Side-chain changes in a minibinder against DinB

The target was the damage-inducible protein DinB from a Gemmatimonadota bacterium.

Target sequence: MSLSAHLIAQLDAELDASKRVIERIPESMYAWQPHDKSFKALDLATHVANLISWGAMILTTEDLDFASEEMQNWKPPTADTAGEVLQLLEQNGAQVRGILGSMSDEDLETSWTMRMGEQIYSSDPRHFAFARWVLAHQAHHRGQLTVYLRLRDVPVPGIFGPSADETEM

Starting binder sequence: HRMADFLREFDEAAQRLFDDDALSDEEMAELLEEEAFELADEYADEDDDDDDDDFDADFFFLMDFAMMIIDALLRRRRNR

Predicted starting complex, target first:
């Protein structure tokens, strides 16, 4: 199985999981946060969807230079509802899936570099950077969202097995 | 530039803490996360003339880049 086929399969599983969590967020929760140092619920959900779009950056560029003018002016998309977040998630997913489908193993083994001007922070194969900064990163924040749902008494979907709200009892 | 100032100040702290051999990897990461939070909160607040949710988006944006740098530094320490 090619690297792209493997990453697409994982991406599709992650998109489905994140969709099932995000669609549970009621409007009453959007501005709620469990702590002053935590995301508001809608912002956290938007962040999950935006992290998918980092896949396009990692897969189509050679580096991320934090000192670059493009980086200094970059702003993420925003969303005003869970429905808009779900649209963003779907759009970003389709874009990244298309890019992955056009890439060979050699493309995915090419290094992607993170730096500040001349200072190299890291240089890793694109498949590693994608798996870490797109797939694992958004899953981390989705995990935070499931705790938000529980704290607000919203049913939590079963993702890696049943939840207290989604069992076959 | 708000982003440029954040990244420069964070990079300076990161270099200082990375070079501190008295810190464990976990201690370095915790201190850098605290620094990133304080800087992101400071730089997100510089435009509080705006009364919308843009501060929250900018804050998370800044935090993500800090966390990418912290991750890179942790991996470099593993190789020492």
């Amino acid at each position: 199985m090619s690297l792209s086929a493997h990453l697409i399969a994982q991406l599709d599983a992650e998109l489905d999981a994140s969709k099932r969590v995000i669609e549970r967020i009621p409007e009453s929760m959007y501005a709620w946060q469990p702590h002053d140092k935590s995301f508001k619920a809608l912002d956290l959900a938007t962040h999950v969807a935006n992290l998918i779009s980092w896949g396009a950056m990692i897969l189509t560029t050679e580096d991320l230079d934090f000192a670059s003018e493009e980086m200094q002016n970059w702003k993420p998309p925003t969303a005003d509802t869970a429905g808009e977040v779900l649209q963003l998630l779907e759009q970003n997913g389709a874009q990244v899936r298309g890019i992955l489908g056009s890439m060979s193993d050699e493309d995915l083994e090419t290094s992607w570099t993170m730096r500040m001007g001349e200072q190299i922070y890291s240089s890793d194969p694109r498949h590693f950077a994608f798996a870490r900064w797109v797939l694992a990163h958004q899953a981390h924040h989705r995990g935070q969202l499931t705790v938000y749902l529980r704290l607000r008494d919203v049913p939590v979907p079963g993702i890696f097995g049943p939840s207290a709200d989604e069992t076959e009892m | 530039h708000r982003m440029a100032d954040f990244l420069r100040e964070f990079d300076e702290a990161a270099q200082r803490l990375f070079d501190d051999d008295a810190l464990s990897d976990e201690e370095m990461a915790e201190l850098l996360e605290e620094e990133a939070f304080e800087l992101a909160d400071e730089y997100a607040d510089e435009d509080d003339d705006d009364d919308d949710d843009d501060f929250d988006a900018d804050f998370f944006f800044l935090m993500d880049f800090a966390m990418m740098i912290i991750d890179a530094l942790l991996r470099r320490r593993r190789n020492r």

All structures and binding effects described here are computed predictions, which only experiments could confirm.

The first variant was A4V+Q15E+A72L. In the starting binder, A4 contacted target Q72 and hydrogen-bonded to it through the backbone, Q15 grazed target Q119 and Y121, and A72 rested on Y121. Predicted binding was reduced, so the starting design remained the incumbent, the best so far. L72 reached target M114 and W133 as well, but V4 lacked the hydrogen bond and binder D64 lost its packing against target W54 and H137. The larger side chains may have disturbed the fit.

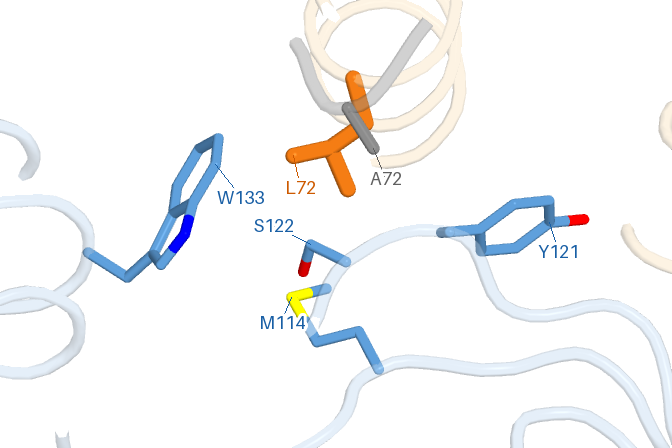
A72L beside target M114, Y121 and W133, with the old side chain gray, the new one orange and target residues blue. Dashes in these pictures mark polar contacts in a single prediction; the text follows the consensus of the predictions, so the two can differ.

In D11K+D64L+M68E, the changes fell on D11, which touched target M116 and Y121; D64, which hydrogen-bonded to target H47 and H137; and M68, which lay among target W54, M114 and W133. Predicted binding was greatly reduced, and the binder could not be placed reliably. Putting a charge in the hydrophobic site at 68 while removing the polar group at 64 was a plausible cause.

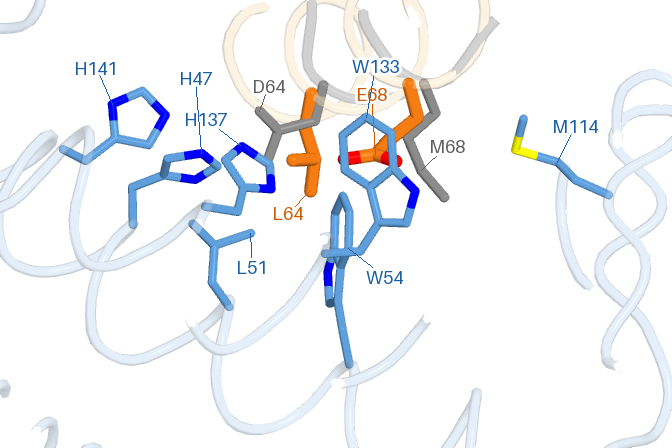
M68E and D64L laid onto the earlier pose, with target H47, W54, M114, W133 and H137.

D11Q+F37I+F60M replaced the aspartate bonded to target Y121 and the phenylalanines lying against target K37 and F39. The changes reduced predicted binding. M60 spread across target F39, D43, L44 and H47, but Q11 met Y121 without a hydrogen bond and I37 had no lasting contact. Those losses may have outweighed the added packing.

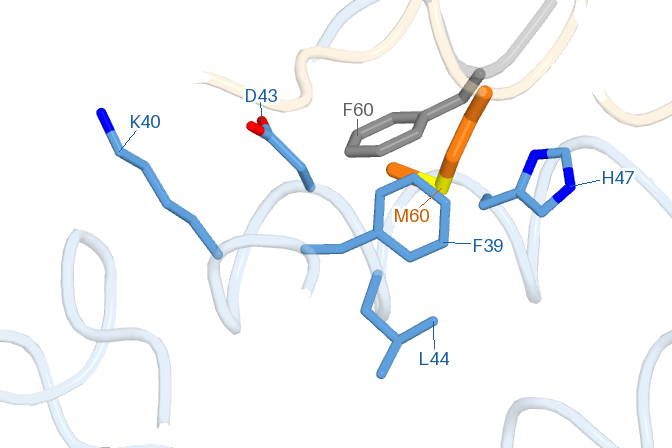
F60M with target F39, D43, L44 and H47.

Next came F37V+I69L+R75S. F37 had leaned on target K37, I69 had touched target F66 and Y121, and R75 had formed a salt bridge with target D124 near the like-charged R132. Predicted binding was reduced. L69 kept the same partners, while V37 and S75 fell out of contact and the binder shifted, suggesting that the outer contacts had helped position it.

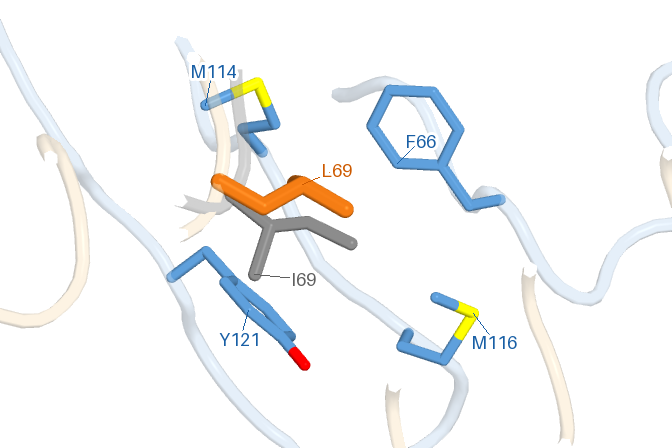
I69L with target F66, M114, M116 and Y121.

L7A+Q15Y+D64G altered the leucine against target F66, the glutamine near target Q119 and the aspartate bonded to target H47 and H137. A large reduction in predicted binding followed. A7 still touched F66 and Y15 hydrogen-bonded to Q119, but G64 only brushed target W54. Losing the histidine bonds probably hurt, and glycine may also have destabilized the binder's third helix.

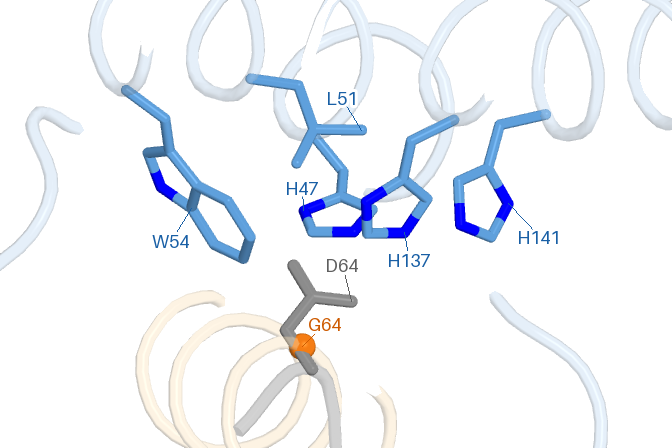
D64G with target H47, W54, H137 and H141.

Q15L+A72Y+R75Y changed Q15 and A72, both beside target Y121, along with R75, the partner of target D124. Predicted binding was sharply reduced. No dependable pose emerged, so contacts could not explain the result, though a tyrosine may have been too large for the space that A72 occupied.

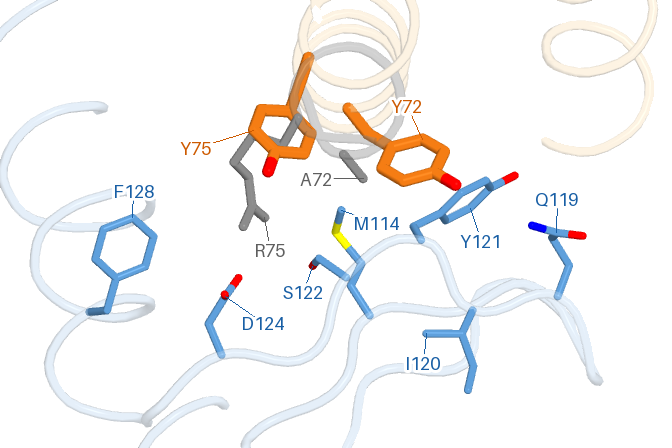
A72Y and R75Y with target Y121, S122, D124 and F128.

In F37L+F61G+D64L, the old residues had contacted target K37 (from F37), target W74 and P76 (from F61), and target H47, W54 and H137 (from D64). This variant showed reduced predicted binding. L37 and G61 made no stable contacts, and L64 lay against target L51 and H137 without hydrogen bonds. Leucine at 64 thus still allowed a bound pose, implying that D11K or M68E had contributed to the larger drop seen earlier.

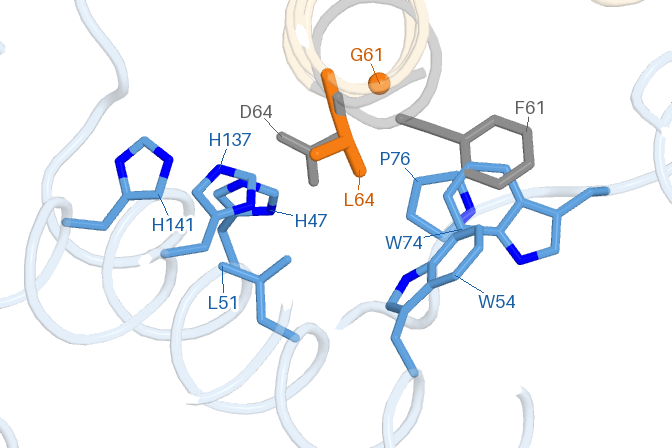
D64L and F61G with target H47, L51, W74, P76 and H137.

D11E+F65Y+D71I involved D11 at target M116 and Y121, F65 in a pocket of target W54, F66, M71 and W74, and binder D71, which paired with target R132 and touched W133. Predicted binding was greatly reduced, leaving the binder's placement uncertain. The hydrophobic pocket may have had no room or partner for a hydroxyl, although removing the charge at 71 could also have mattered.

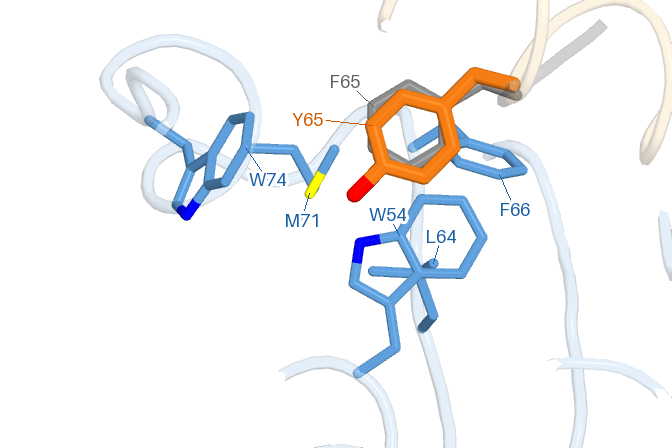
F65Y among target W54, F66, M71 and W74.

L7A+F65K+R76H changed the same pocket residue, together with L7 on target F66 and R76, which skimmed target Q119, I120 and Y121. Here too predicted binding was strongly reduced, with no trustworthy pose. The cost of burying a charged lysine among aromatic rings was the likeliest explanation.

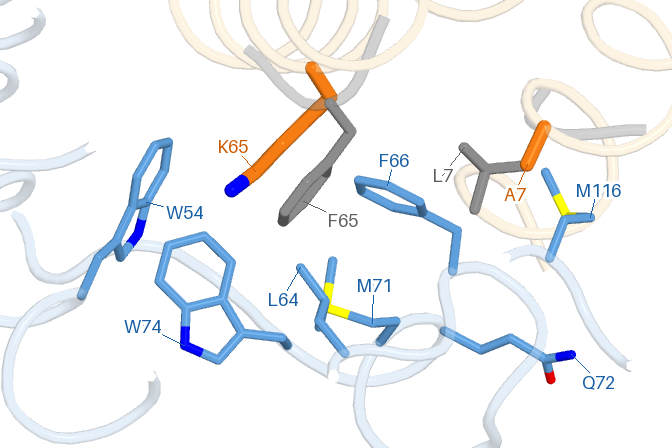
F65K and L7A with target W54, F66, M71, W74 and M116.

H1N+D11H+Q15M lay at the binder's N-terminus and along its first helix. H1 had only grazed target Q72 and N73, D11 had contacted target M116 and Y121, and Q15 had scarcely reached target Q119 and Y121. Predicted binding improved, and this variant became the incumbent. N1 hydrogen-bonded to the backbone of Q72. H11 kept the hydrogen bond to Y121 while packing against M116, Q119 and Y121, and M15 settled onto Q119 and Y121. Histidine offered both a flat surface and a polar group, but the gain could have come from any of the changes.

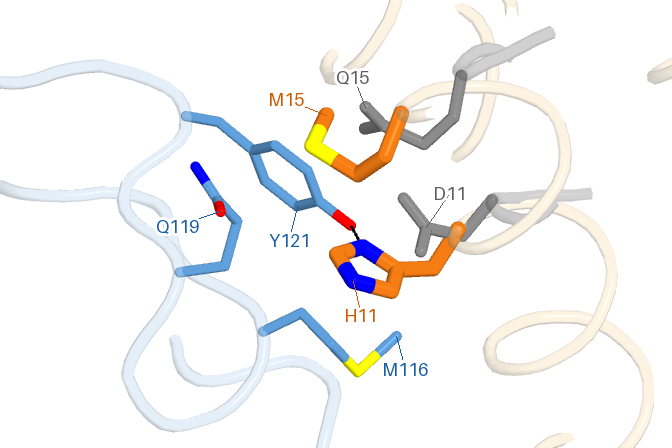
D11H and Q15M with target M116, Q119 and Y121.

On that background, A4M+F60N+F61Y replaced A4 at target Q72, F60 at target S38 and F39, and F61 at target W74 and P76. The combination improved predicted binding and was carried forward. M4 extended to target A67 and M71, N60 hydrogen-bonded to the target backbone at K37 and S38, and Y61 added target F39 and H47 to the old ring's partners. An amide plausibly suited the exposed backbone of this loop, while the other changes enlarged existing contacts. Their separate contributions were not resolved.

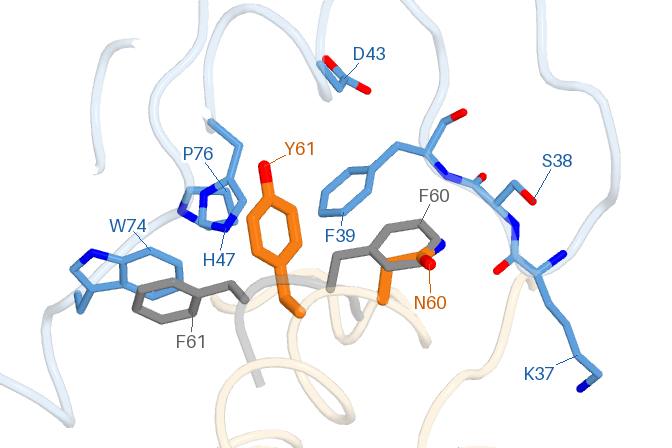
F61Y and F60N with target K37, S38, F39, H47, W74 and P76.

N1S+D45G+N79A changed the residue bonded to the backbone of target Q72 and two residues with no regular target contact. Predicted binding was essentially unchanged, and the incumbent stayed. S1 hardly touched Q72, suggesting that the terminal hydrogen bond was worth little and that the earlier gain owed more to H11 or M15.

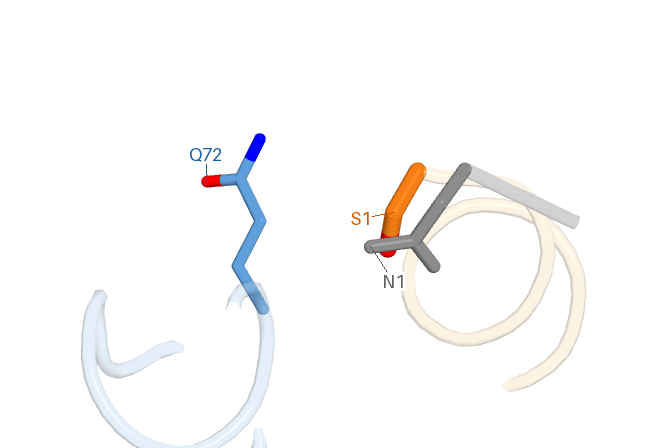
N1S beside target Q72.

F65I+I69M+L73F ran along the third helix, where F65 filled its aromatic pocket, I69 met target F66 and Y121, and L73 touched Y121. Predicted binding was greatly reduced. M69 and F73 kept those partners, but I65 retained only F66, losing target W54, M71 and W74. Binder Y61 also lost W74, and M68 lost target M114. A short, branched side chain apparently could not fill the space of the ring.

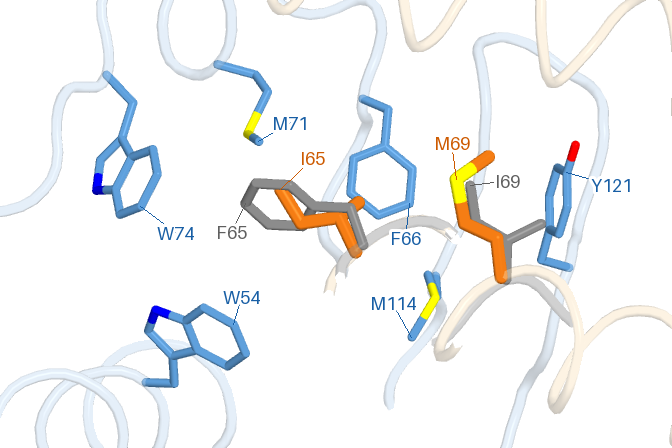
F65I and I69M with target W54, F66, M71, W74 and Y121.

Before A57R+D71S+R75Q, A57 had no persistent contact, D71 paired with target R132, and R75 bridged to target D124 and touched F128 while lying close to R132. Predicted binding was improved, making this the new incumbent. R57 formed a salt bridge with target D43 and lay along target P76 and T78. S71 hydrogen-bonded to R132 and stayed against target W133, while Q75 only grazed R132. The new charge pair and relief of repulsion between arginines may together have more than repaid the lost salt bridges.

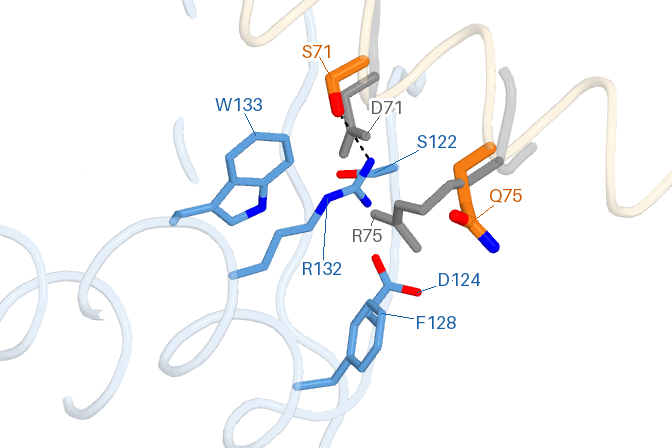
D71S and R75Q with target D124, F128, R132 and W133.

R57K+D64S+F65L altered the new partner of target D43, the aspartate now bonded to target H47, H137 and H141, and the pocket phenylalanine. The result was reduced predicted binding. K57 touched only target T78, S64 scarcely reached H47, and L65 kept target W54 and M71 but not F66 or W74. Each replacement was smaller, and each probably lacked the reach of the original.

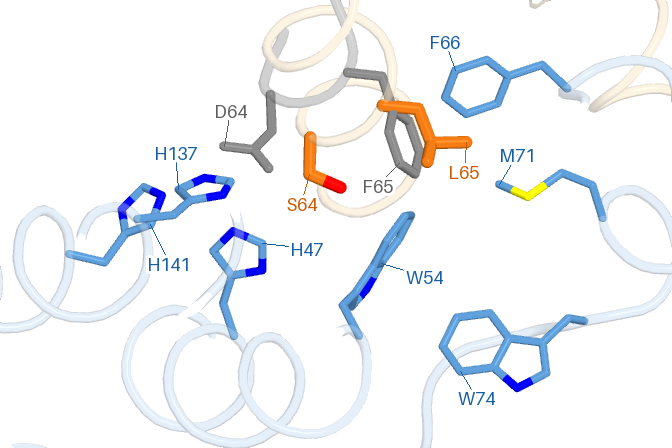
F65L and D64S with target H47, W54, F66, M71, W74 and H137.

In M15T+D56Y+M68H, M15 had rested on target Q119, D56 had bonded to target Q33 and K40, and M68 had nestled among target W54, M114, W133 and H137. Predicted binding was severely reduced, and no reliable complex was obtained. As with glutamate earlier, a more polar residue at 68 may have been a poor substitute for flexible, hydrophobic methionine, though D56Y also removed a salt-bridging charge.

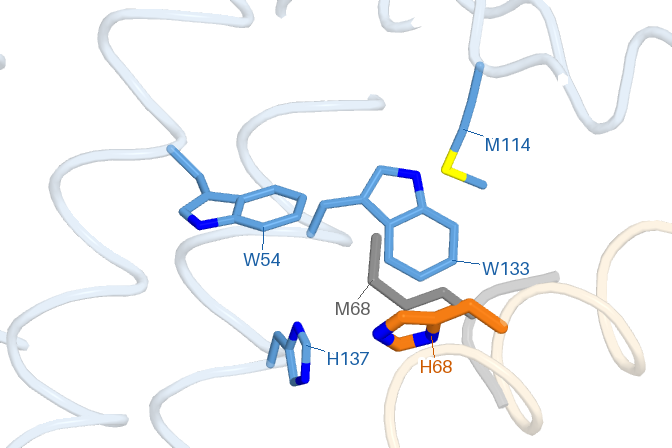
M68H among target W54, M114, W133 and H137.

F37Y+F59Q+Q75Y changed two phenylalanines lying against target K37 and the glutamine at the edge of target R132. Predicted binding was reduced. Y37 stayed on K37 and Y75 gained packing with target F128 and R132, but Q59 lost contact. The salt bridge from binder D41 to K37 and the hydrogen bond from binder D56 to target Q33 also disappeared. A looser hold on that loop probably cost more than Y75 supplied.

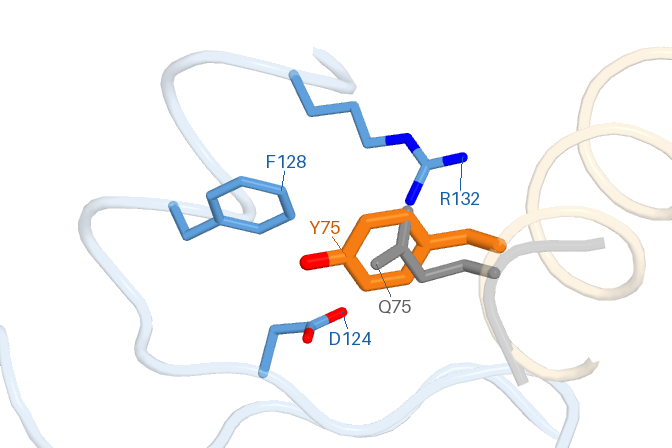
Q75Y with target D124, F128 and R132.

D41F+D64N+S71F replaced the aspartate paired with target K37, the aspartate at the target's histidine cluster and the serine bonded to target R132. These changes reduced predicted binding. F41 and F71 lay against target K37 and W133, respectively, without the former polar bonds. N64 still hydrogen-bonded to target H47 and H137 but no longer to H141. The cluster may prefer a carboxylate, although the other losses could equally explain the outcome.

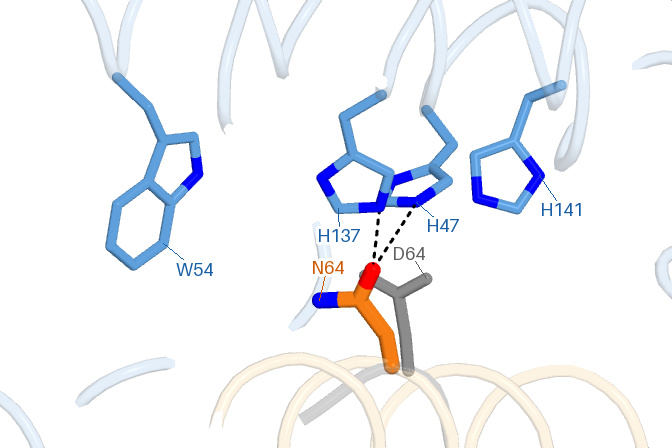
D64N with target H47, W54, H137 and H141.

The best design overall was therefore H1N+A4M+D11H+Q15M+A57R+F60N+F61Y+D71S+R75Q. Its predicted binding was greatly improved over the start, and its interface was modelled with confidence.

Final binder sequence: NRMMDFLREFHEAAMRLFDDDALSDEEMAELLEEEAFELADEYADEDDDDDDDDFDRDFNYLMDFAMMIISALLQRRRNR

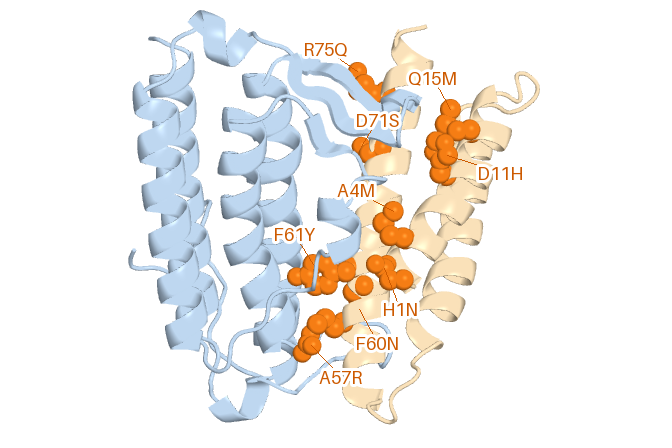
The final complex, with the target pale blue, the binder pale orange and side chains that differ from the start as orange spheres.

The predictions favored a binder whose third helix carried the center of the interface, although changes always came in groups and preferences at single positions are inferences. That center called for phenylalanine at 65 against target W54, F66, M71 and W74; methionine at 68 among target W54, M114 and W133; and aspartate at 64, hydrogen-bonded to target H47, H137 and H141. Every variant that altered one of these had reduced predicted binding.

Around them, the predictions favored side chains that added packing or polar bonds: histidine at 11 and methionine at 15 on the target strand bearing Q119 and Y121, methionine at 4 near target M71, arginine at 57 opposite target D43, asparagine at 60 along the target's K37 loop, and tyrosine at 61 between target H47 and W74. Neutral polar residues at 71 and 75 suited the region near target R132. The predictions weighed against polar or smaller residues at 65, polar residues at 68, loss of the carboxylate at 64, bulk in place of alanine at 72, and giving up the hold of binder F37, D41 and F59 on target K37.